User: The target is a winged helix-turn-helix domain-containing protein from Paenibacillus.

Target sequence: MQNHVRRIFERQAKADPVKITAKDIELDIDGFRCIIDGMNIELTQKEFHLLQNLMLNEGRTMTRDYLLNTVWGYDYYNESRVVDNHIKNIRPKLGTYSTSIKTVISVGYKYEKNI

Starting minibinder: MSEEEELEIIAELLRILIRNDRIIDILFALVGSSDDPEEAKIYLRLIDKIARINRRIFRLIRKIKRRLKRRRQQ

Modelled complex:
């Protein structure tokens, strides 16, 4: 079966790092917690997995339908706009780090640390 | 269609999913090595097209599995 689908939905604990740390954002994978400047930021499960995917692939443009498969799985038959809606919800929660999620017009999103 | 034939179809569909995932990996590598942004966009759009095909393949697998489950319960 496809590596990325199972890793995201069934095998997230198989990722070696317990935490994904960029200097601006910390993800506690085991606790499903997003921590910014020592403060827990509440994300839904899908918001967390979407942000996690972007951060694990820092610098790589992640396309909408690929993200849909990776985060929502192959069973999801709605339009890939659900990805856009979740990014829209994530960005305000990130505060000053919201600009680290870059929109790639007509393609998708990527995570890049500003500067 | 027999249960054996349906299981064989599921196996073939799974092999196609695996092959398509390998193609997506190649396309990501081509994006990473491309100097031309317009060429890279073509590869990215191909990735999404294949991603959509994989969802359709998975839905076919699910339909066959549901049919097998109904047969075994009846």
């Amino acid at each position: 079966m496809q590596n990325h689908v199972r890793r995201i939905f069934e095998r997230q604990a198989k990722a070696d790092p317990v935490k994904i740390t960029a200097k601006d954002i910390e993800l506690d994978i085991d606790g499903f917690r997003c921590i910014i400047d020592g403060m827990n930021i509440e994300l839904t499960q899908k918001e967390f997995h979407l942000l996690q995917n972007l951060m694990l692939n820092e610098g790589r443009t992640m396309t909408r339908d690929y993200l849909l498969n990776t985060v929502w799985g192959y069973d999801y038959y709605n339009e890939s706009r659900v990805v856009d809606n979740h990014i829209k919800n994530i960005r305000p929660k990130l505060g000053t780090y919201s600009t680290s999620i870059k929109t790639v017009i007509s393609v998708g999103y990527k995570y890049e640390k500003n500067i | 269609m027999s249960e054996e034939e349906e299981l064989e179809i599921i196996a073939e569909l799974l092999r196609i999913l695996i092959r398509n995932d390998r193609i997506i990996d190649i396309l990501f590598a081509l994006v990473g090595s491309s100097d031309d942004p317009e060429e890279a966009k073509i590869y990215l759009r191909l990735i999404d097209k294949i991603a959509r095909i994989n969802r359709r393949i998975f839905r076919l697998i699910r339909k066959i599995k549901r049919r097998l489950k109904r047969r075994r319960q009846q």

All structures and changes in binding here are computed predictions, with nothing measured at the bench.

What does L44Y do in the binder's second helix?

Advisor: L44Y is predicted to be advantageous and becomes the current lead. Leucine rests against the target's T61, T63 and V107. Tyrosine keeps those contacts and adds a hydrogen bond to T61, which probably outweighs binder I47 losing touch with target Y66.

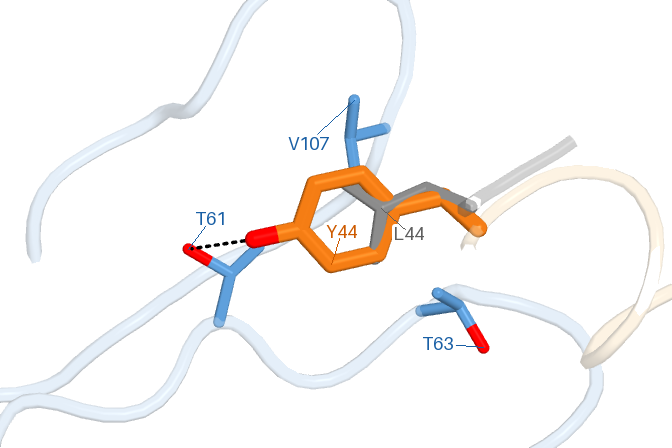
L44Y beside target T61, T63 and V107, with the old side chain gray, the new one orange and target residues blue. Only one of the repeated predictions is pictured each time, with dashes for its possible hydrogen bonds; the description keeps to bonds found in a majority of the models.

User: What about R52H, further along that helix?

Advisor: R52H comes out far behind in the prediction. Arginine lies against target D65 and forms a salt bridge with it, whereas histidine finds no lasting contact. Being shorter and mostly uncharged, it probably cannot stand in as a partner for the aspartate.

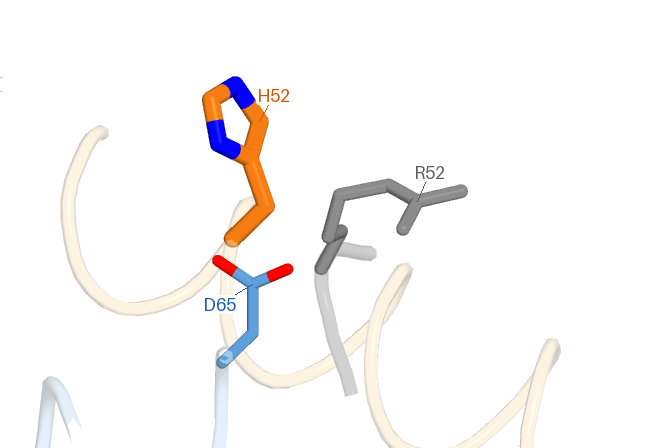
R52H and target D65.

User: How do I18R, D21M, D48M and R55K fare together?

Advisor: They are predicted to be very damaging, and the binder cannot be placed reliably. In the current lead, first-helix I18 and D21 have little or no contact with the target. On the second helix, D48 hydrogen-bonds to target T63 and the backbone of D65 and Y66, while R55 pairs with target D65 and touches L68, N69 and Y74. Disrupting this polar network is a plausible cause, though no replacement is isolated.

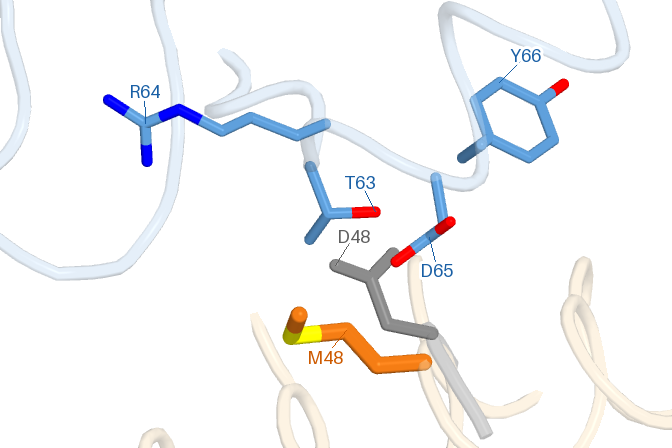
D48M overlaid on the earlier pose, with target T63, D65 and Y66.

User: And I18A, D21E, D25Q and G32D, all in the first helix?

Advisor: This set comes out ahead in the prediction and joins L44Y in the current lead. Of the old residues, only D21 even grazed the target, at M1. Now the longer E21 and Q25 hydrogen-bond to target Y66, and D32 forms a salt bridge with target R60. A18 stays out of contact, while binder I47 picks up target T63. Added reach and complementary charge may both help, but the credit belongs to the group.

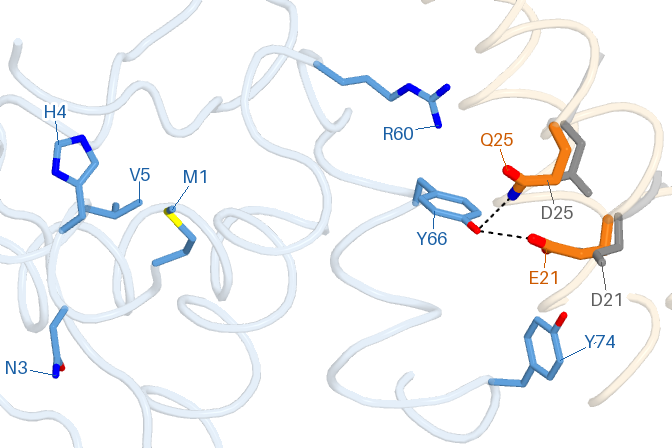
D21E and D25Q, with target residues including M1, R60 and Y66.

User: What happens with F28H, Y44F, I47N and A51S?

Advisor: The combination is predicted to be very harmful, leaving no trustworthy binding arrangement. In the current lead, first-helix F28 sits against target R60, M62 and Y66, while binder I47 meets target T63 and binder A51 meets target D65. These positions become more polar, and position 44 loses its hydroxyl. Any of those changes could contribute.

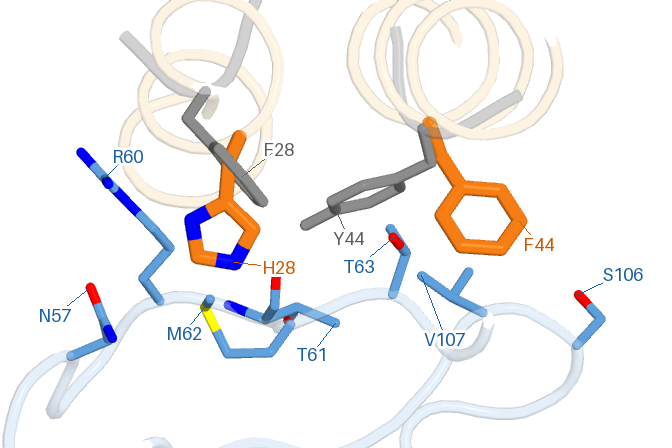
F28H and Y44F overlaid on the earlier pose, near target R60, T61, M62, T63 and V107.

User: Suppose the step is Q25G, F28V, R52T and R62M?

Advisor: It falls far behind in the prediction, with the binder's position unresolved. Judging from the old contacts, glycine removes the side chain bonded to target Y66, and valine offers less surface to target R60, M62 and Y66. Threonine and methionine give up the charges paired with target D65 and D75. Their separate costs are unknown.

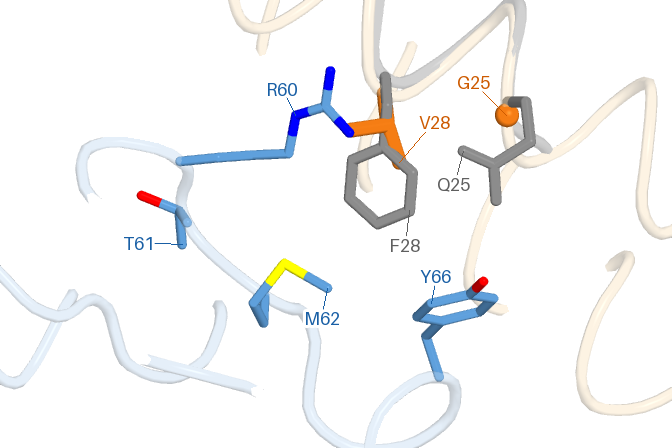
F28V and Q25G superimposed on the earlier pose, with target R60, M62 and Y66.

User: What of F28L, I47H, R52L and R62E?

Advisor: These are predicted to be severely damaging, and no dependable complex emerges. The binder loses the ring of F28, the nonpolar I47 beside target T63, and the salt bridge from R52 to target D65. R62E also puts a negative charge where arginine paired with target D75, so repulsion may add to the damage.

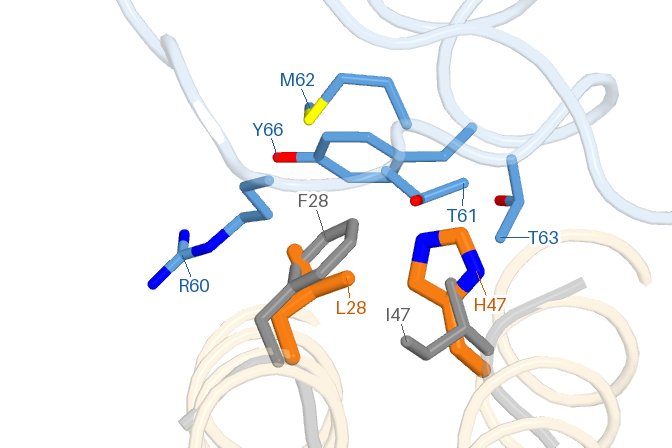
F28L and I47H overlaid on the earlier pose, with target R60, M62, T63 and Y66.

User: How does E21L do alone?

Advisor: E21L is predicted to be tolerated, about level with the current lead, which keeps E21. Glutamate touches and hydrogen-bonds to target Y66, while leucine only brushes target Y74. That bond therefore seems dispensable, perhaps because other binder residues also hold Y66.

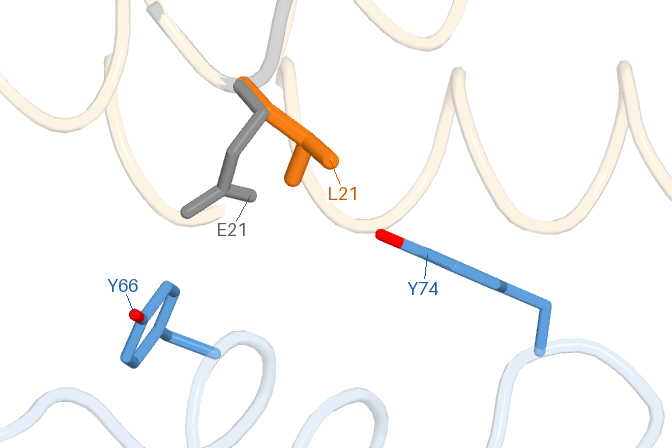
E21L with target Y66 and Y74.

User: And E21K, I24T, D32H and R59H?

Advisor: The prediction puts this variant far behind. K21 and H32 lose their predecessors' links to target Y66 and R60, and binder Q25 no longer bonds to Y66. Binder R55 also slips off target L68. T24 still touches target Y66, and second-helix H59 still touches target Y77. A looser grip by the first helix may be responsible, but no single replacement can be blamed.

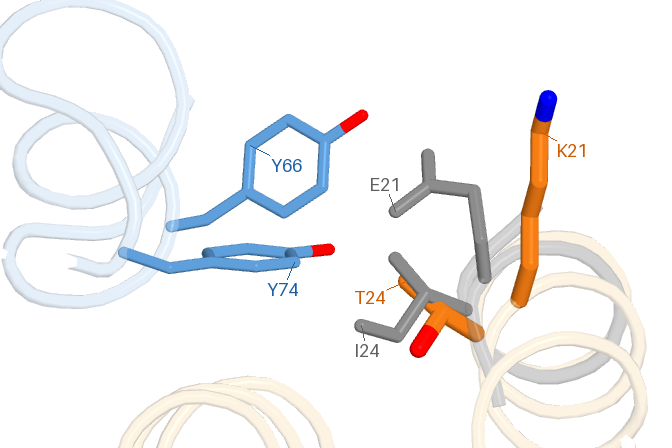
E21K and I24T with target Y66 and Y74.

User: What does A51G do in the second helix?

Advisor: A51G is predicted to be harmful. Alanine nestles against target D65, and its backbone hydrogen-bonds to target N69, whereas glycine merely skims target N69 and Y74. Binder Y44 loses its bond to target T61, although binder N54 gains one to target Y74. The methyl group probably helps seat the helix, and glycine also tends to make helices less stable.

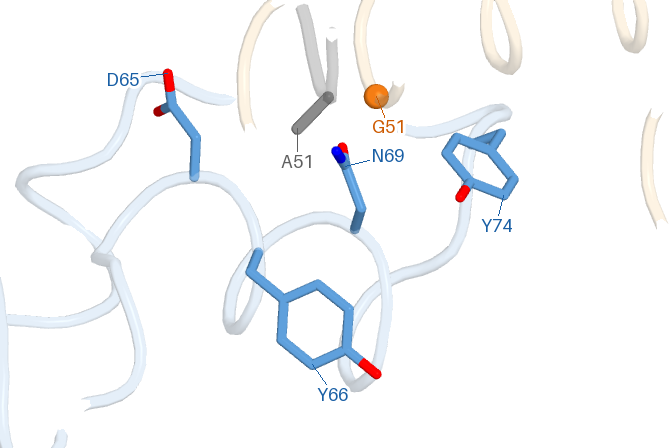
A51G among target D65, Y66, N69 and Y74.

User: How about F28L, A29Q, Y44D and R62Q?

Advisor: Together they are predicted to be highly damaging, with no reliable placement on the target. Binder A29 only grazed target R60, but F28 and Y44 covered the target's surface from R60 to T63, and binder R62 paired with target D75. Losing the aromatic rings along with that charge is a likely explanation.

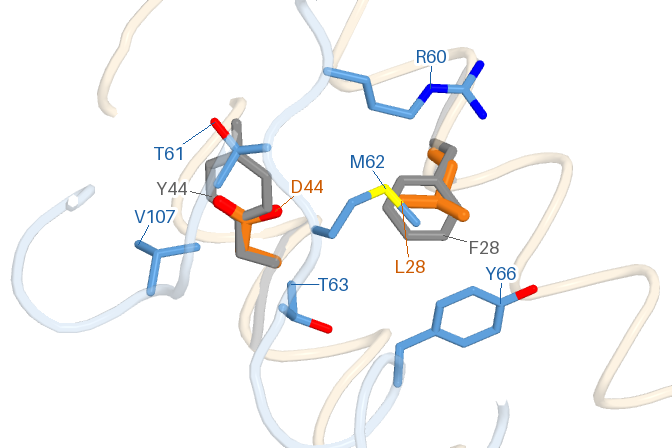
F28L and Y44D overlaid on the earlier pose, with target R60 to T63, Y66 and V107.

User: What is the effect of N54F, in the second helix?

Advisor: N54F comes out behind in the prediction. Both side chains lie against target Y74, so the ring gains no new partner. Elsewhere, binder R62 loses its salt bridge to target D75, and binder E21 no longer rests against target Y66. Extra bulk may disturb the fit, though the local contact alone does not explain the result.

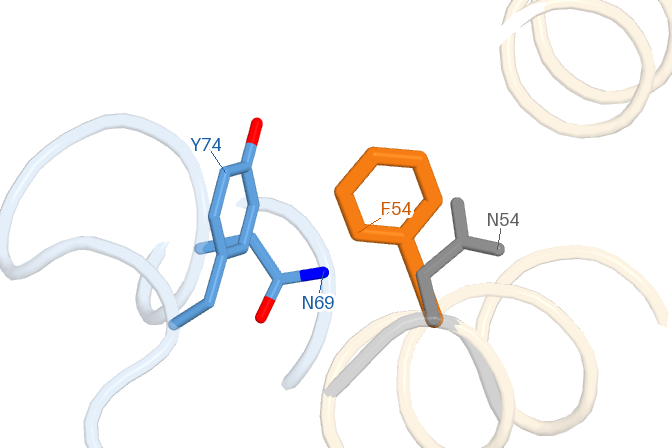
N54F near target N69 and Y74, with the old binder overlaid on the new pose.

User: And Q25E, D32N, Y44L and R55I?

Advisor: This step is predicted to be very harmful, and the bound arrangement is uncertain. D32N removes the charge facing target R60, Y44L removes the hydroxyl near target T61, and Q25E adds a charge beside target Y66. Isoleucine cannot reproduce the polar bonds from binder R55 to target D65 and N69. The effects may accumulate.

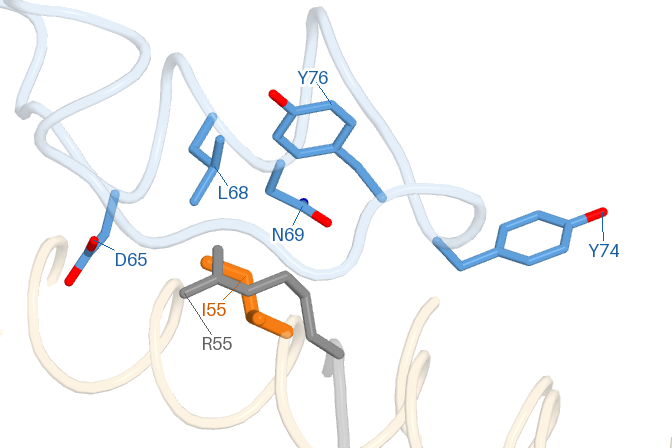
R55I with target D65, L68, N69 and Y74.

User: What follows from E21R, I24V, R55H and R62M?

Advisor: They come out far behind in the prediction, and the binder shifts. H55 trades arginine's network around target D65, L68 and N69 for a hydrogen bond to the target's Y74 backbone. R21 loses target Y66, and M62 loses target D75 and Y77, while V24 stays against Y66. Binder D48 also lets go of the target's D65 backbone, suggesting that the disruption spreads beyond the replaced residues.

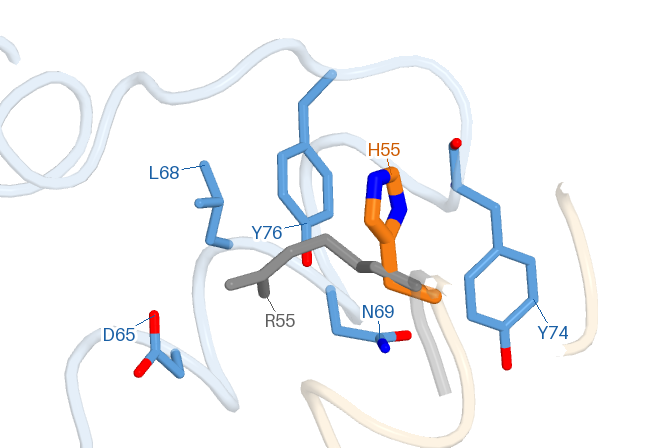
R55H with target D65, L68, N69 and Y74.

User: How do L17Y, Y44L, R52L and F58V fare?

Advisor: The set is predicted to be strongly damaging. First-helix Y17 gains a hydrogen bond to target Y74, which leucine only grazed. However, L44 lacks the bond to target T61, L52 lacks the salt bridge to target D65, and second-helix V58 keeps target Y74 but loses D75. The result agrees with R52H in suggesting that this arginine matters, though here it is not isolated.

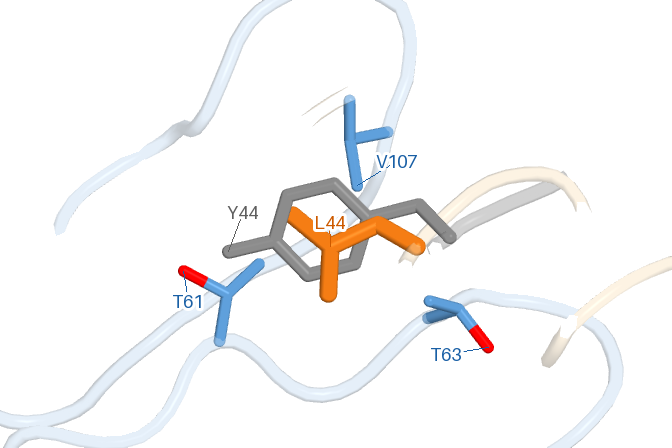
Y44L against target T61, T63 and V107.

User: What about Q25Y, F28L, D32E and R55K?

Advisor: This variant lands far behind in the prediction. Y25 and E32 preserve the links to target Y66 and R60, but L28 loses target M62 and Y66. K55 leaves the site around target D65 and N69 for Y76, and binder D48 loses its bonds to the target's backbone. Positive charge alone may not replace arginine's branched hydrogen-bonding group, although the accompanying replacements leave that unproven.

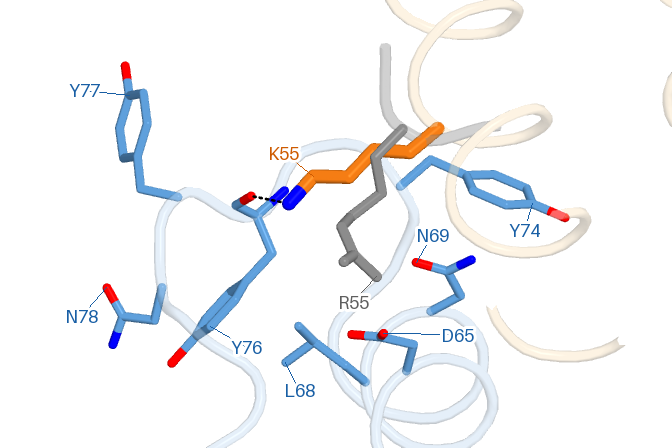
R55K with target residues including D65, N69, Y74 and Y76.

User: What does L17I do?

Advisor: L17I is predicted to be harmless but brings no clear gain, so the current lead keeps L17. Isoleucine settles against target Y74, which leucine scarcely reached, and binder E21 moves its hydrogen bond from target Y66 to Y74. The exchange appears roughly even.

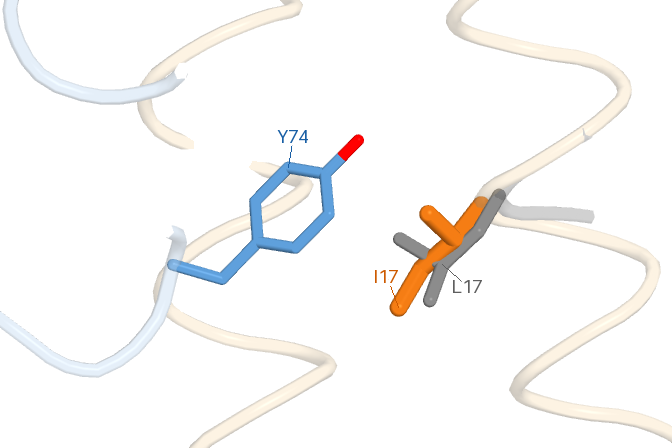
L17I beside target Y74.

User: Which design is best overall, and what does this target want from a binder?

Advisor: The best predicted design carries I18A, D21E, D25Q, G32D and L44Y. It comes out ahead of the start, with a confidently modelled interface.

Its sequence: MSEEEELEIIAELLRILARNERIIQILFALVDSSDDPEEAKIYYRLIDKIARINRRIFRLIRKIKRRLKRRRQQ

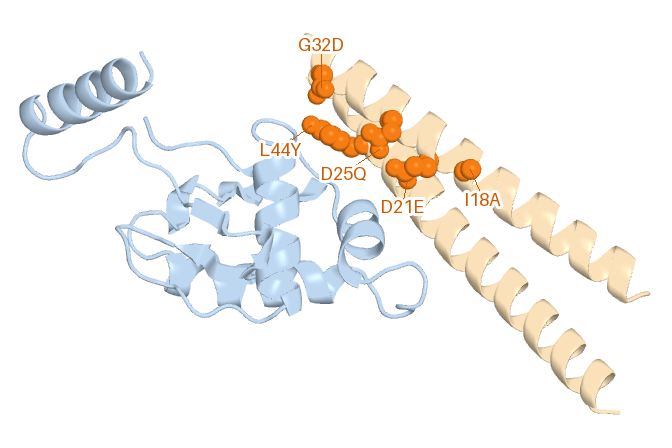
The whole final complex, with the target pale blue, the binder pale orange and side chains that differ from the start as orange spheres.

The predictions favor a second helix built around target D65. Binder R52 and R55 supply salt bridges, D48 bonds to the target's T63 and nearby backbone, and A51 fits closely between them. On one side, binder Y44 covers target T61, T63 and V107 while hydrogen-bonding to T61. On the other, aromatic F58 and positively charged R59 and R62 meet the target's Y74, D75 and Y77. Single replacements support tyrosine at 44, alanine at 51 and arginine at 52, while the evidence for the others comes from grouped changes.

On the first helix, the predictions favor phenylalanine at 28 against target R60, M62 and Y66, a hydrogen-bonding side chain at 25 that reaches Y66, and an acid at 32 facing R60, again on grouped evidence. Binder positions 17 and 21 allow some variation.

They weigh against histidine at 52, glycine at 51 and phenylalanine at 54, and against combinations that strip away the binder's interface arginines or aromatic rings.